Mutating a minibinder against FtsZ-localized protein A

Our target was the GST N-terminal domain of FtsZ-localized protein A from Caulobacter vibrioides: VERTLHHFPLDPASRQVRLALGEKRLPFVEMQVRYWEMPPEFTSLNPSGMPPVLVETKHQRNLVICETRAILEHIEETETEPP

We started from this 79-residue minibinder: MYEEFRKEADEALKKYAGSDEEIKALAREDAKWFRKMIKLAEDGVEKLSEKELKRFYSYEKNFLITSKKLQREYDARNN

This is the structural model for those sequences.
Amino acid sequence: VERTLHHFPLDPASRQVRLALGEKRLPFVEMQVRYWEMPPEFTSLNPSGMPPVLVETKHQRNLVICETRAILEHIEETETEPP
Amino acid sequence: MYEEFRKEADEALKKYAGSDEEIKALAREDAKWFRKMIKLAEDGVEKLSEKELKRFYSYEKNFLITSKKLQREYDARNN
């Protein structure tokens, strides 16, 4: 599974997701987004224009998860053993 | 990292320096909110209490509102 986290370093929700991925040892690539500029490529990905957004590519299918709570629940459901 | 964000606020104000007063006032307000976000998070976003997180998101909301308005109004005047 390839993971890309669209995020902004000062955004606490972005950091929360980044830490959750790290704690579960799920590899991912970070992409900084200047969301206040409403870049078309980002707003196409998430019409709300808000980070974080997690994109997972598995068997050539893309899963785009756009809300912090939904992302965190998805990460928690990913099969690993944190403790 | 925080110095880079402060420089971005300054550069954004330069972009609008030649604009009318309505645009310049909006740009100053936009920069104000961004700087408030930076200042609140400068010791690390992970160190923010729940109360500080609510304040951060309030600042962010205002920042996004002014940024969208600023972009829209600026584009209308330059087209």

Every structure and every verdict on binding here was computed, and none was measured.

The likely effect of our first mutations, E8A, V45W and E46D, was that predicted binding got neither stronger nor weaker. Binder positions 8 and 46 gave up salt bridges to target R34 and R15, while W45 made a backbone hydrogen bond with R15. New packing of binder F34 and I38 against target L10 may have compensated. The starting design remained the current lead.

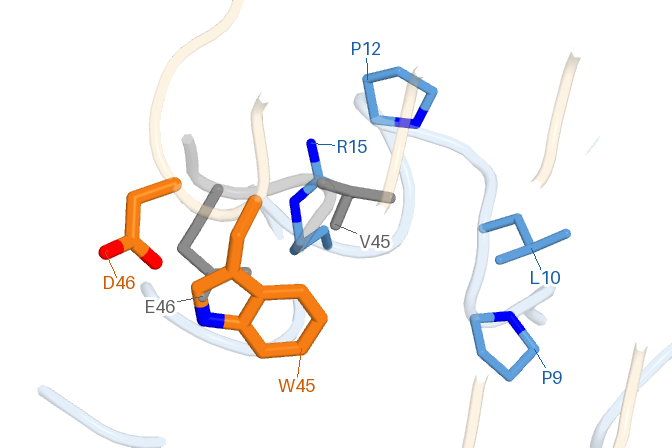
V45W and E46D near target P9, L10, P12 and R15, with old side chains gray, new ones orange and target residues blue. Throughout, dashed lines are the polar contacts of just the one model drawn; the text goes by what most predictions agree on, which may be fewer bonds.

For Y2L, V45W and L64W, binding was predicted to weaken. Binder Y2 and V45 had covered target L10, and L64, in helix 3, had rested against target Y35, W36 and M50. The variant could not be placed reliably, so its contacts offered no explanation.

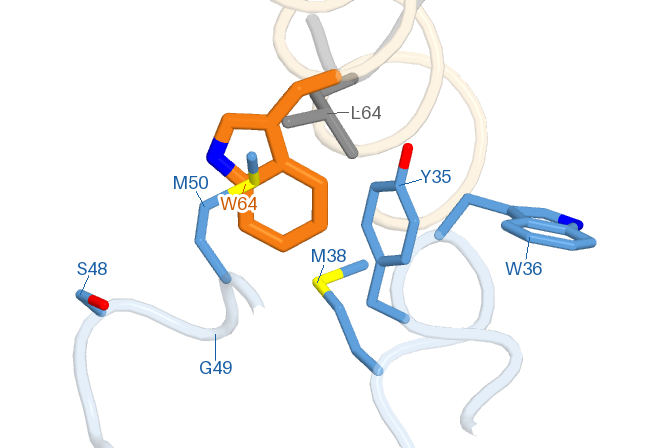
L64W beside target Y35, W36, M38, S48, G49 and M50.

With I38E and A41F in helix 2, binding was likely to be poorer. Both original residues had grazed target L10, and no dependable pose emerged afterward. Perhaps a charge or a bulky ring was unwelcome beside that leucine.

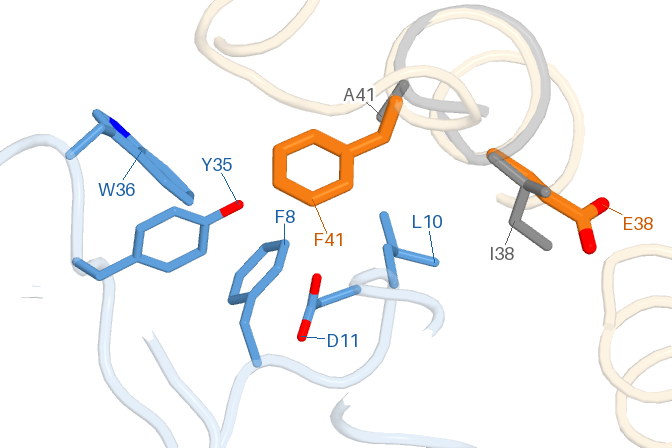
A41F and I38E near target F8, L10, D11, Y35 and W36, with the old binder overlaid on the new pose.

For Y57R and S67V in helix 3, the model expected binding to fall sharply. Y57 had leaned on target P12, and S67 had brushed target W36. The new arrangement was uncertain, but aromatic rings pack well against proline, and losing that pairing may have hurt.

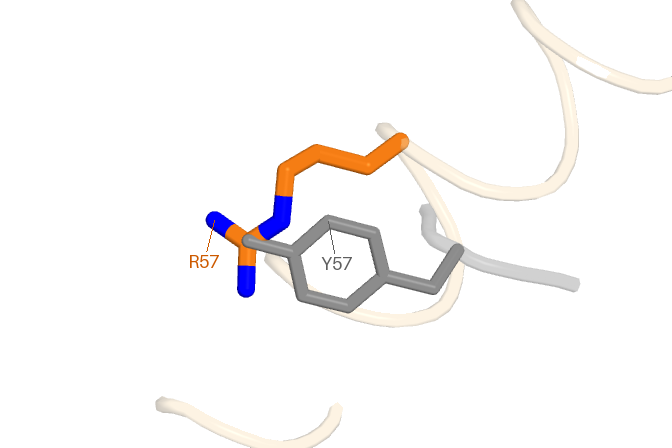
Y57R, with the old binder overlaid on the new pose.

The E8R, A9L and V45I variant was compared with the current lead, and its predicted binding was judged far worse. Binder E8 had paired with target R34, A9 had lacked a steady partner, and V45 had touched target L10 and R15. Without a trustworthy pose, I could only suspect repulsion between the new arginine and R34.

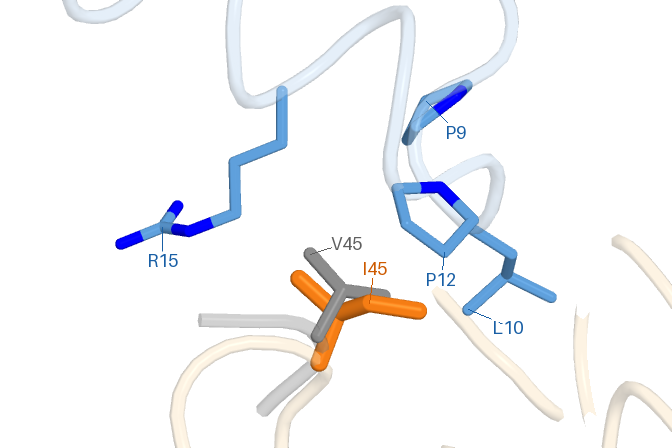
V45I beside target P9, L10, P12 and R15.

Next came F5M and E8Y in helix 1, whose predicted effect on binding was neutral. M5 kept the phenylalanine's contacts with target F8, P9 and L10. Y8 exchanged a salt bridge for packing against target R34 and W36, while binder E11 took over the bridge to R34, which may have evened things out. We kept neither mutation.

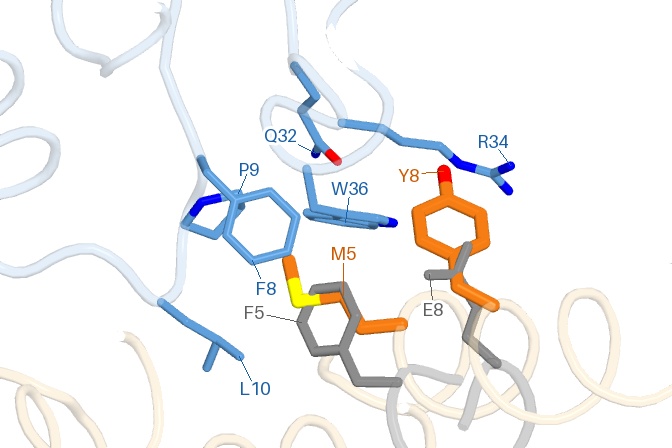
F5M and E8Y beside target F8, P9, L10, Q32, R34 and W36.

The predicted effect of E60I and S67V was that binding got much weaker. Binder E60 had sat near the like charge of target D11, but had also hydrogen-bonded to target Y35, which an isoleucine side chain cannot do. The complex was too uncertain to separate that loss from the effect of valine near target W36.

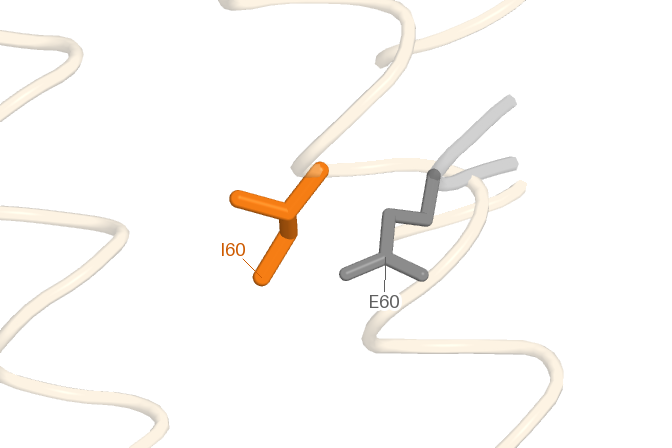
E60I, with the old binder overlaid on the new pose.

For M37Y and I38V, the model's guess was that binding weakened. Both positions had been marginal, yet now both packed against target L10, and Y37 also reached target F8 and hydrogen-bonded to Y35. However, binder F34 lost target F8, and binder F56 lost L10. The new contacts may have displaced more useful ones.

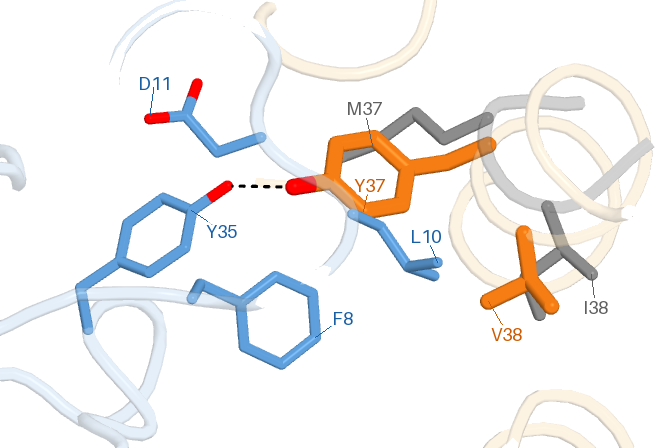
M37Y and I38V beside target F8, L10, D11 and Y35.

With M1W, E8Y and E60R, binding was likely to be poorer. R60 turned the charge conflict with target D11 into a salt bridge, and Y8 engaged target R34 and W36. But position 60 lost its hydrogen bond to target Y35, positions 1 and 5 left target P9, and binder E46 lost its bridge to target R15. Apparently, matching one charge did not cover those losses.

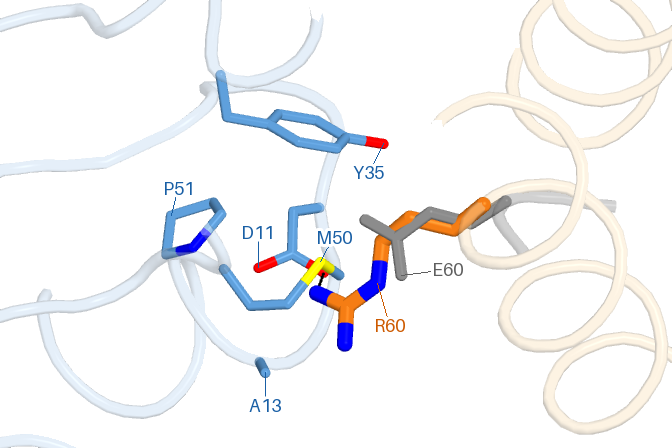
E60R beside target D11, A13, Y35, M50 and P51.

For F5L and E8R, the model expected binding to fall. Binder F5 had spanned target F8, P9 and L10, and E8 had bridged to target R34. Reduced packing and charge repulsion were both plausible causes, though no reliable structure supported either.

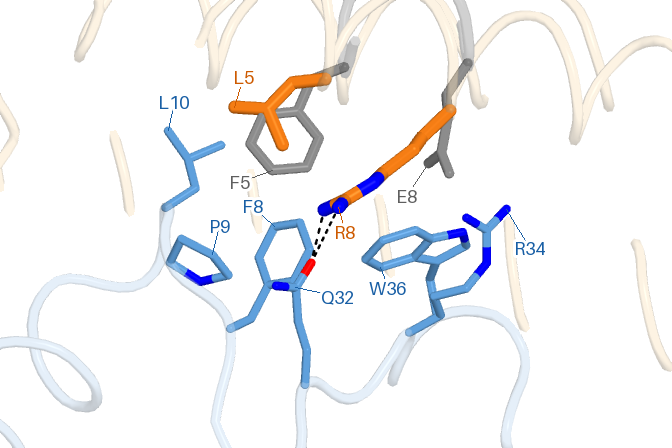
F5L and E8R beside target F8, P9, L10, Q32, R34 and W36.

The F34W and F63M variant was judged far worse than the current lead in predicted binding. Both phenylalanines had pressed against target W36, and F34 also against target F8. The binder's new position was doubtful, but I suspected that this aromatic cluster depended on side-chain shape as well as hydrophobicity.

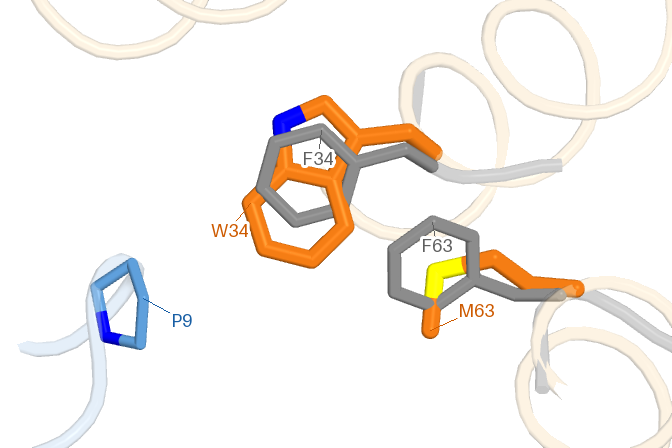
F34W and F63M with target P9, the old binder overlaid on the new pose.

For Y2F, E8R and Y57R, the predicted effect was strongly unfavorable for binding. The original residues had met target L10, R34 and P12, respectively, and no convincing pose remained. Both arginines had appeared in earlier losses, although neither had been tested alone.

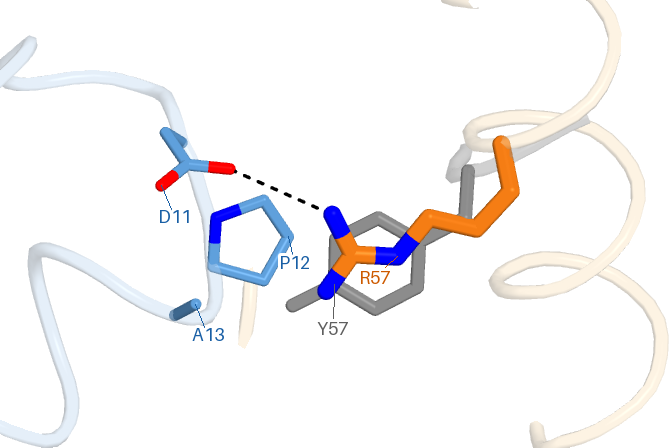
Y57R beside target D11, P12 and A13.

The likely effect of E60N and K68I was little change in predicted binding. N60 kept the hydrogen bond to target Y35 without putting a charge beside target D11, and I68 still touched target M38. Binder L64, however, slipped off target Y35 and W36, possibly cancelling any benefit. The current lead stayed as it was.

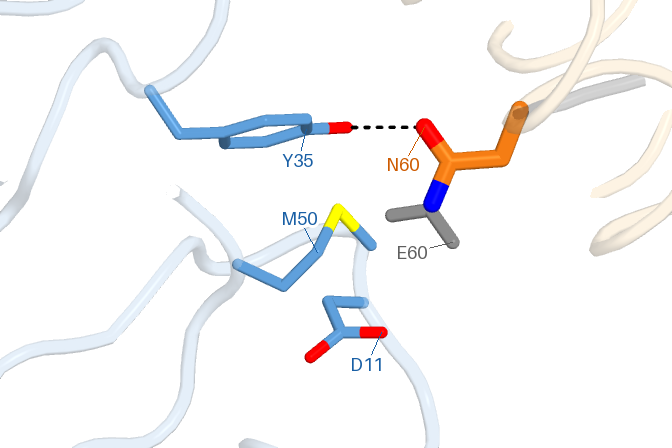
E60N beside target D11, Y35 and M50.

For V45I, E60Q and Q71R, binding was predicted to strengthen. Q60 hydrogen-bonded to both target D11 and Y35, its neutral amide able to donate a bond where glutamate had presented a like charge. In the binder's loop, I45 kept target L10 and traded R15 for D11 and P12. Where Q71 had only skimmed target E37, R71 hydrogen-bonded to that residue's backbone and lay against target M38. Any of these could have helped, and all three mutations entered the current lead.

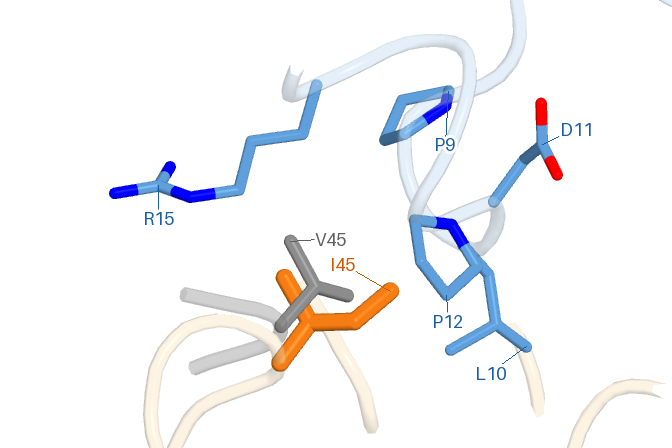
V45I beside target P9, L10, D11, P12 and R15.

With E8R, Q60Y and S67V added to that lead, binding was likely to be far poorer. These positions had supplied the bridge to target R34, the hydrogen bonds to target D11 and Y35, and packing against target W36. Their new contacts could not be established, though tyrosine may have been too bulky for glutamine's place.

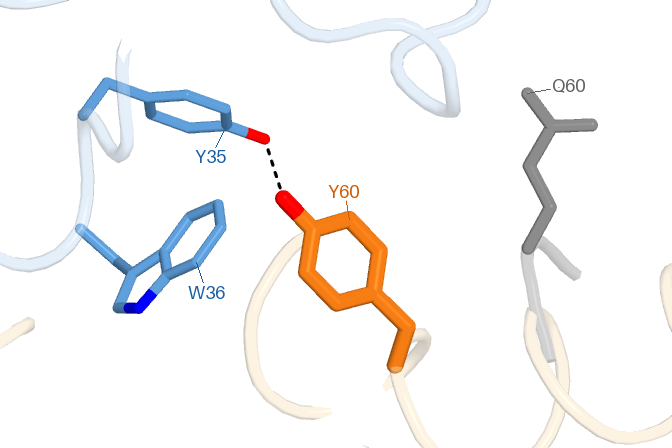
Q60Y near target Y35 and W36, with the old binder overlaid on the new pose.

For D30R and S67A, the model expected binding to rise. In helix 2, D30 had made no lasting contact, whereas R30 just reached target W36. A67 packed against that ring as serine had, and binder R71 added a hydrogen bond to the backbone of target M38. A small nonpolar residue may have suited this spot better than branched valine, but the two mutations were never separated. Both joined the current lead.

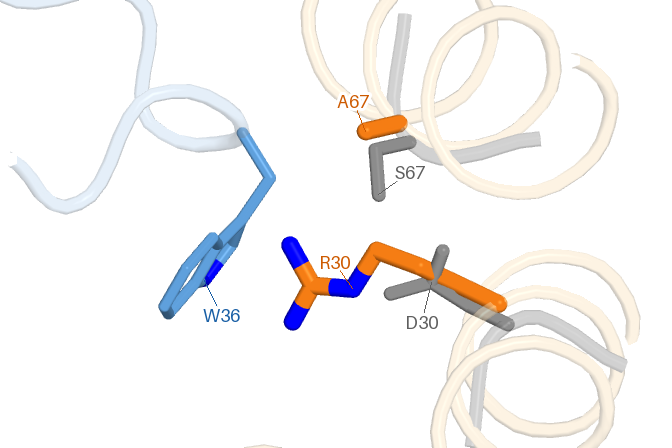
S67A and D30R beside target W36.

The A9I and G18D variant was set against the current lead, and its predicted binding was judged better. Neither position had held a steady contact before. Now I9, in helix 1, lightly touched target W36, while D18, in a loop, still had no partner on the target. Binder I45 gained target R15, but it and binder F5 lost target L10. These contacts did not really explain the gain. We carried both mutations forward.

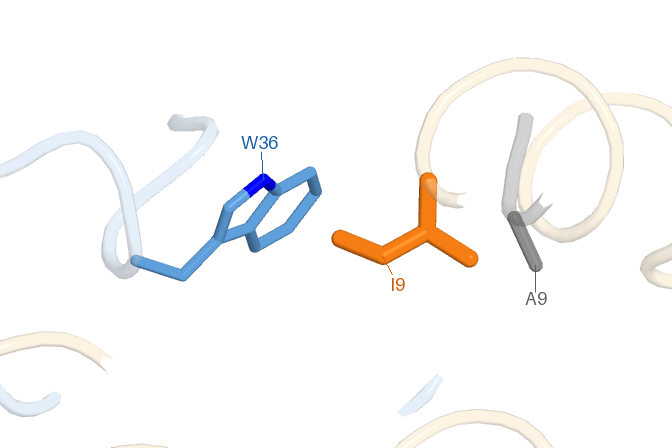
A9I beside target W36.

For Y2I, E46W and Y57W, the predicted effect was slightly unfavorable for binding. I2 and W46 preserved packing against target L10 and R15, respectively, but W57 let go of target P12, and binder Q60 lost its hydrogen bond to target D11. Those losses may have just outweighed gains such as binder E8 reaching target W36. We kept the current lead.

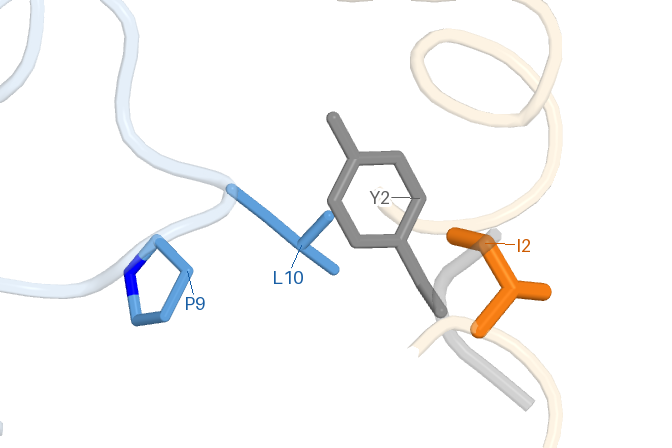
Y2I beside target P9 and L10.

The best design therefore carried A9I, G18D, D30R, V45I, E60Q, S67A and Q71R. It had a confidently modelled interface and was predicted to bind far better than the start: MYEEFRKEIDEALKKYADSDEEIKALARERAKWFRKMIKLAEDGIEKLSEKELKRFYSYQKNFLITAKKLRREYDARNN

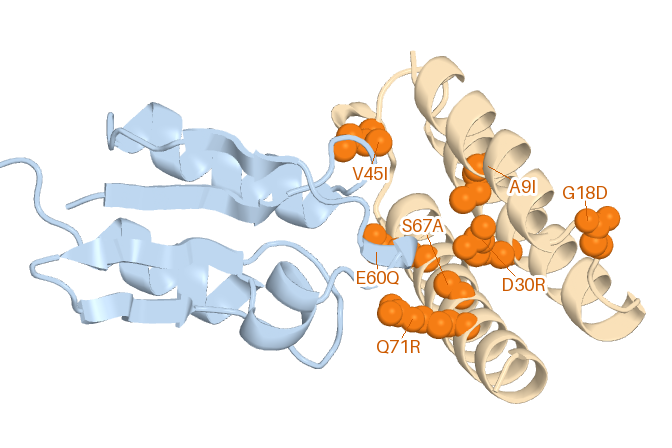
The final complex, with the target pale blue, the binder pale orange and the mutated side chains as orange spheres.

So what did this target want? The predictions favored a hydrophobic, largely aromatic binder surface. Binder Y2, F5, F34, M37, I45, L53, F56 and Y57 covered the target stretch from F8 to P12, while binder F63, L64 and the small A67 met target Y35 and W36.

Around that core, they favored specific polar partners: a neutral glutamine at binder position 60 linking target D11 and Y35, and an arginine at 71 reaching the backbone of target E37 and M38. Binder E8 paired with target R34, although variants with alanine or tyrosine there could break even.

They disfavored variants with arginine at binder position 8 or 57, valine at 67, or isoleucine, arginine or tyrosine at 60, as well as those that replaced F34 and F63 together or added bulk or charge to helix 2 beside target L10. Because mutations always came in groups, each of these preferences remained an inference.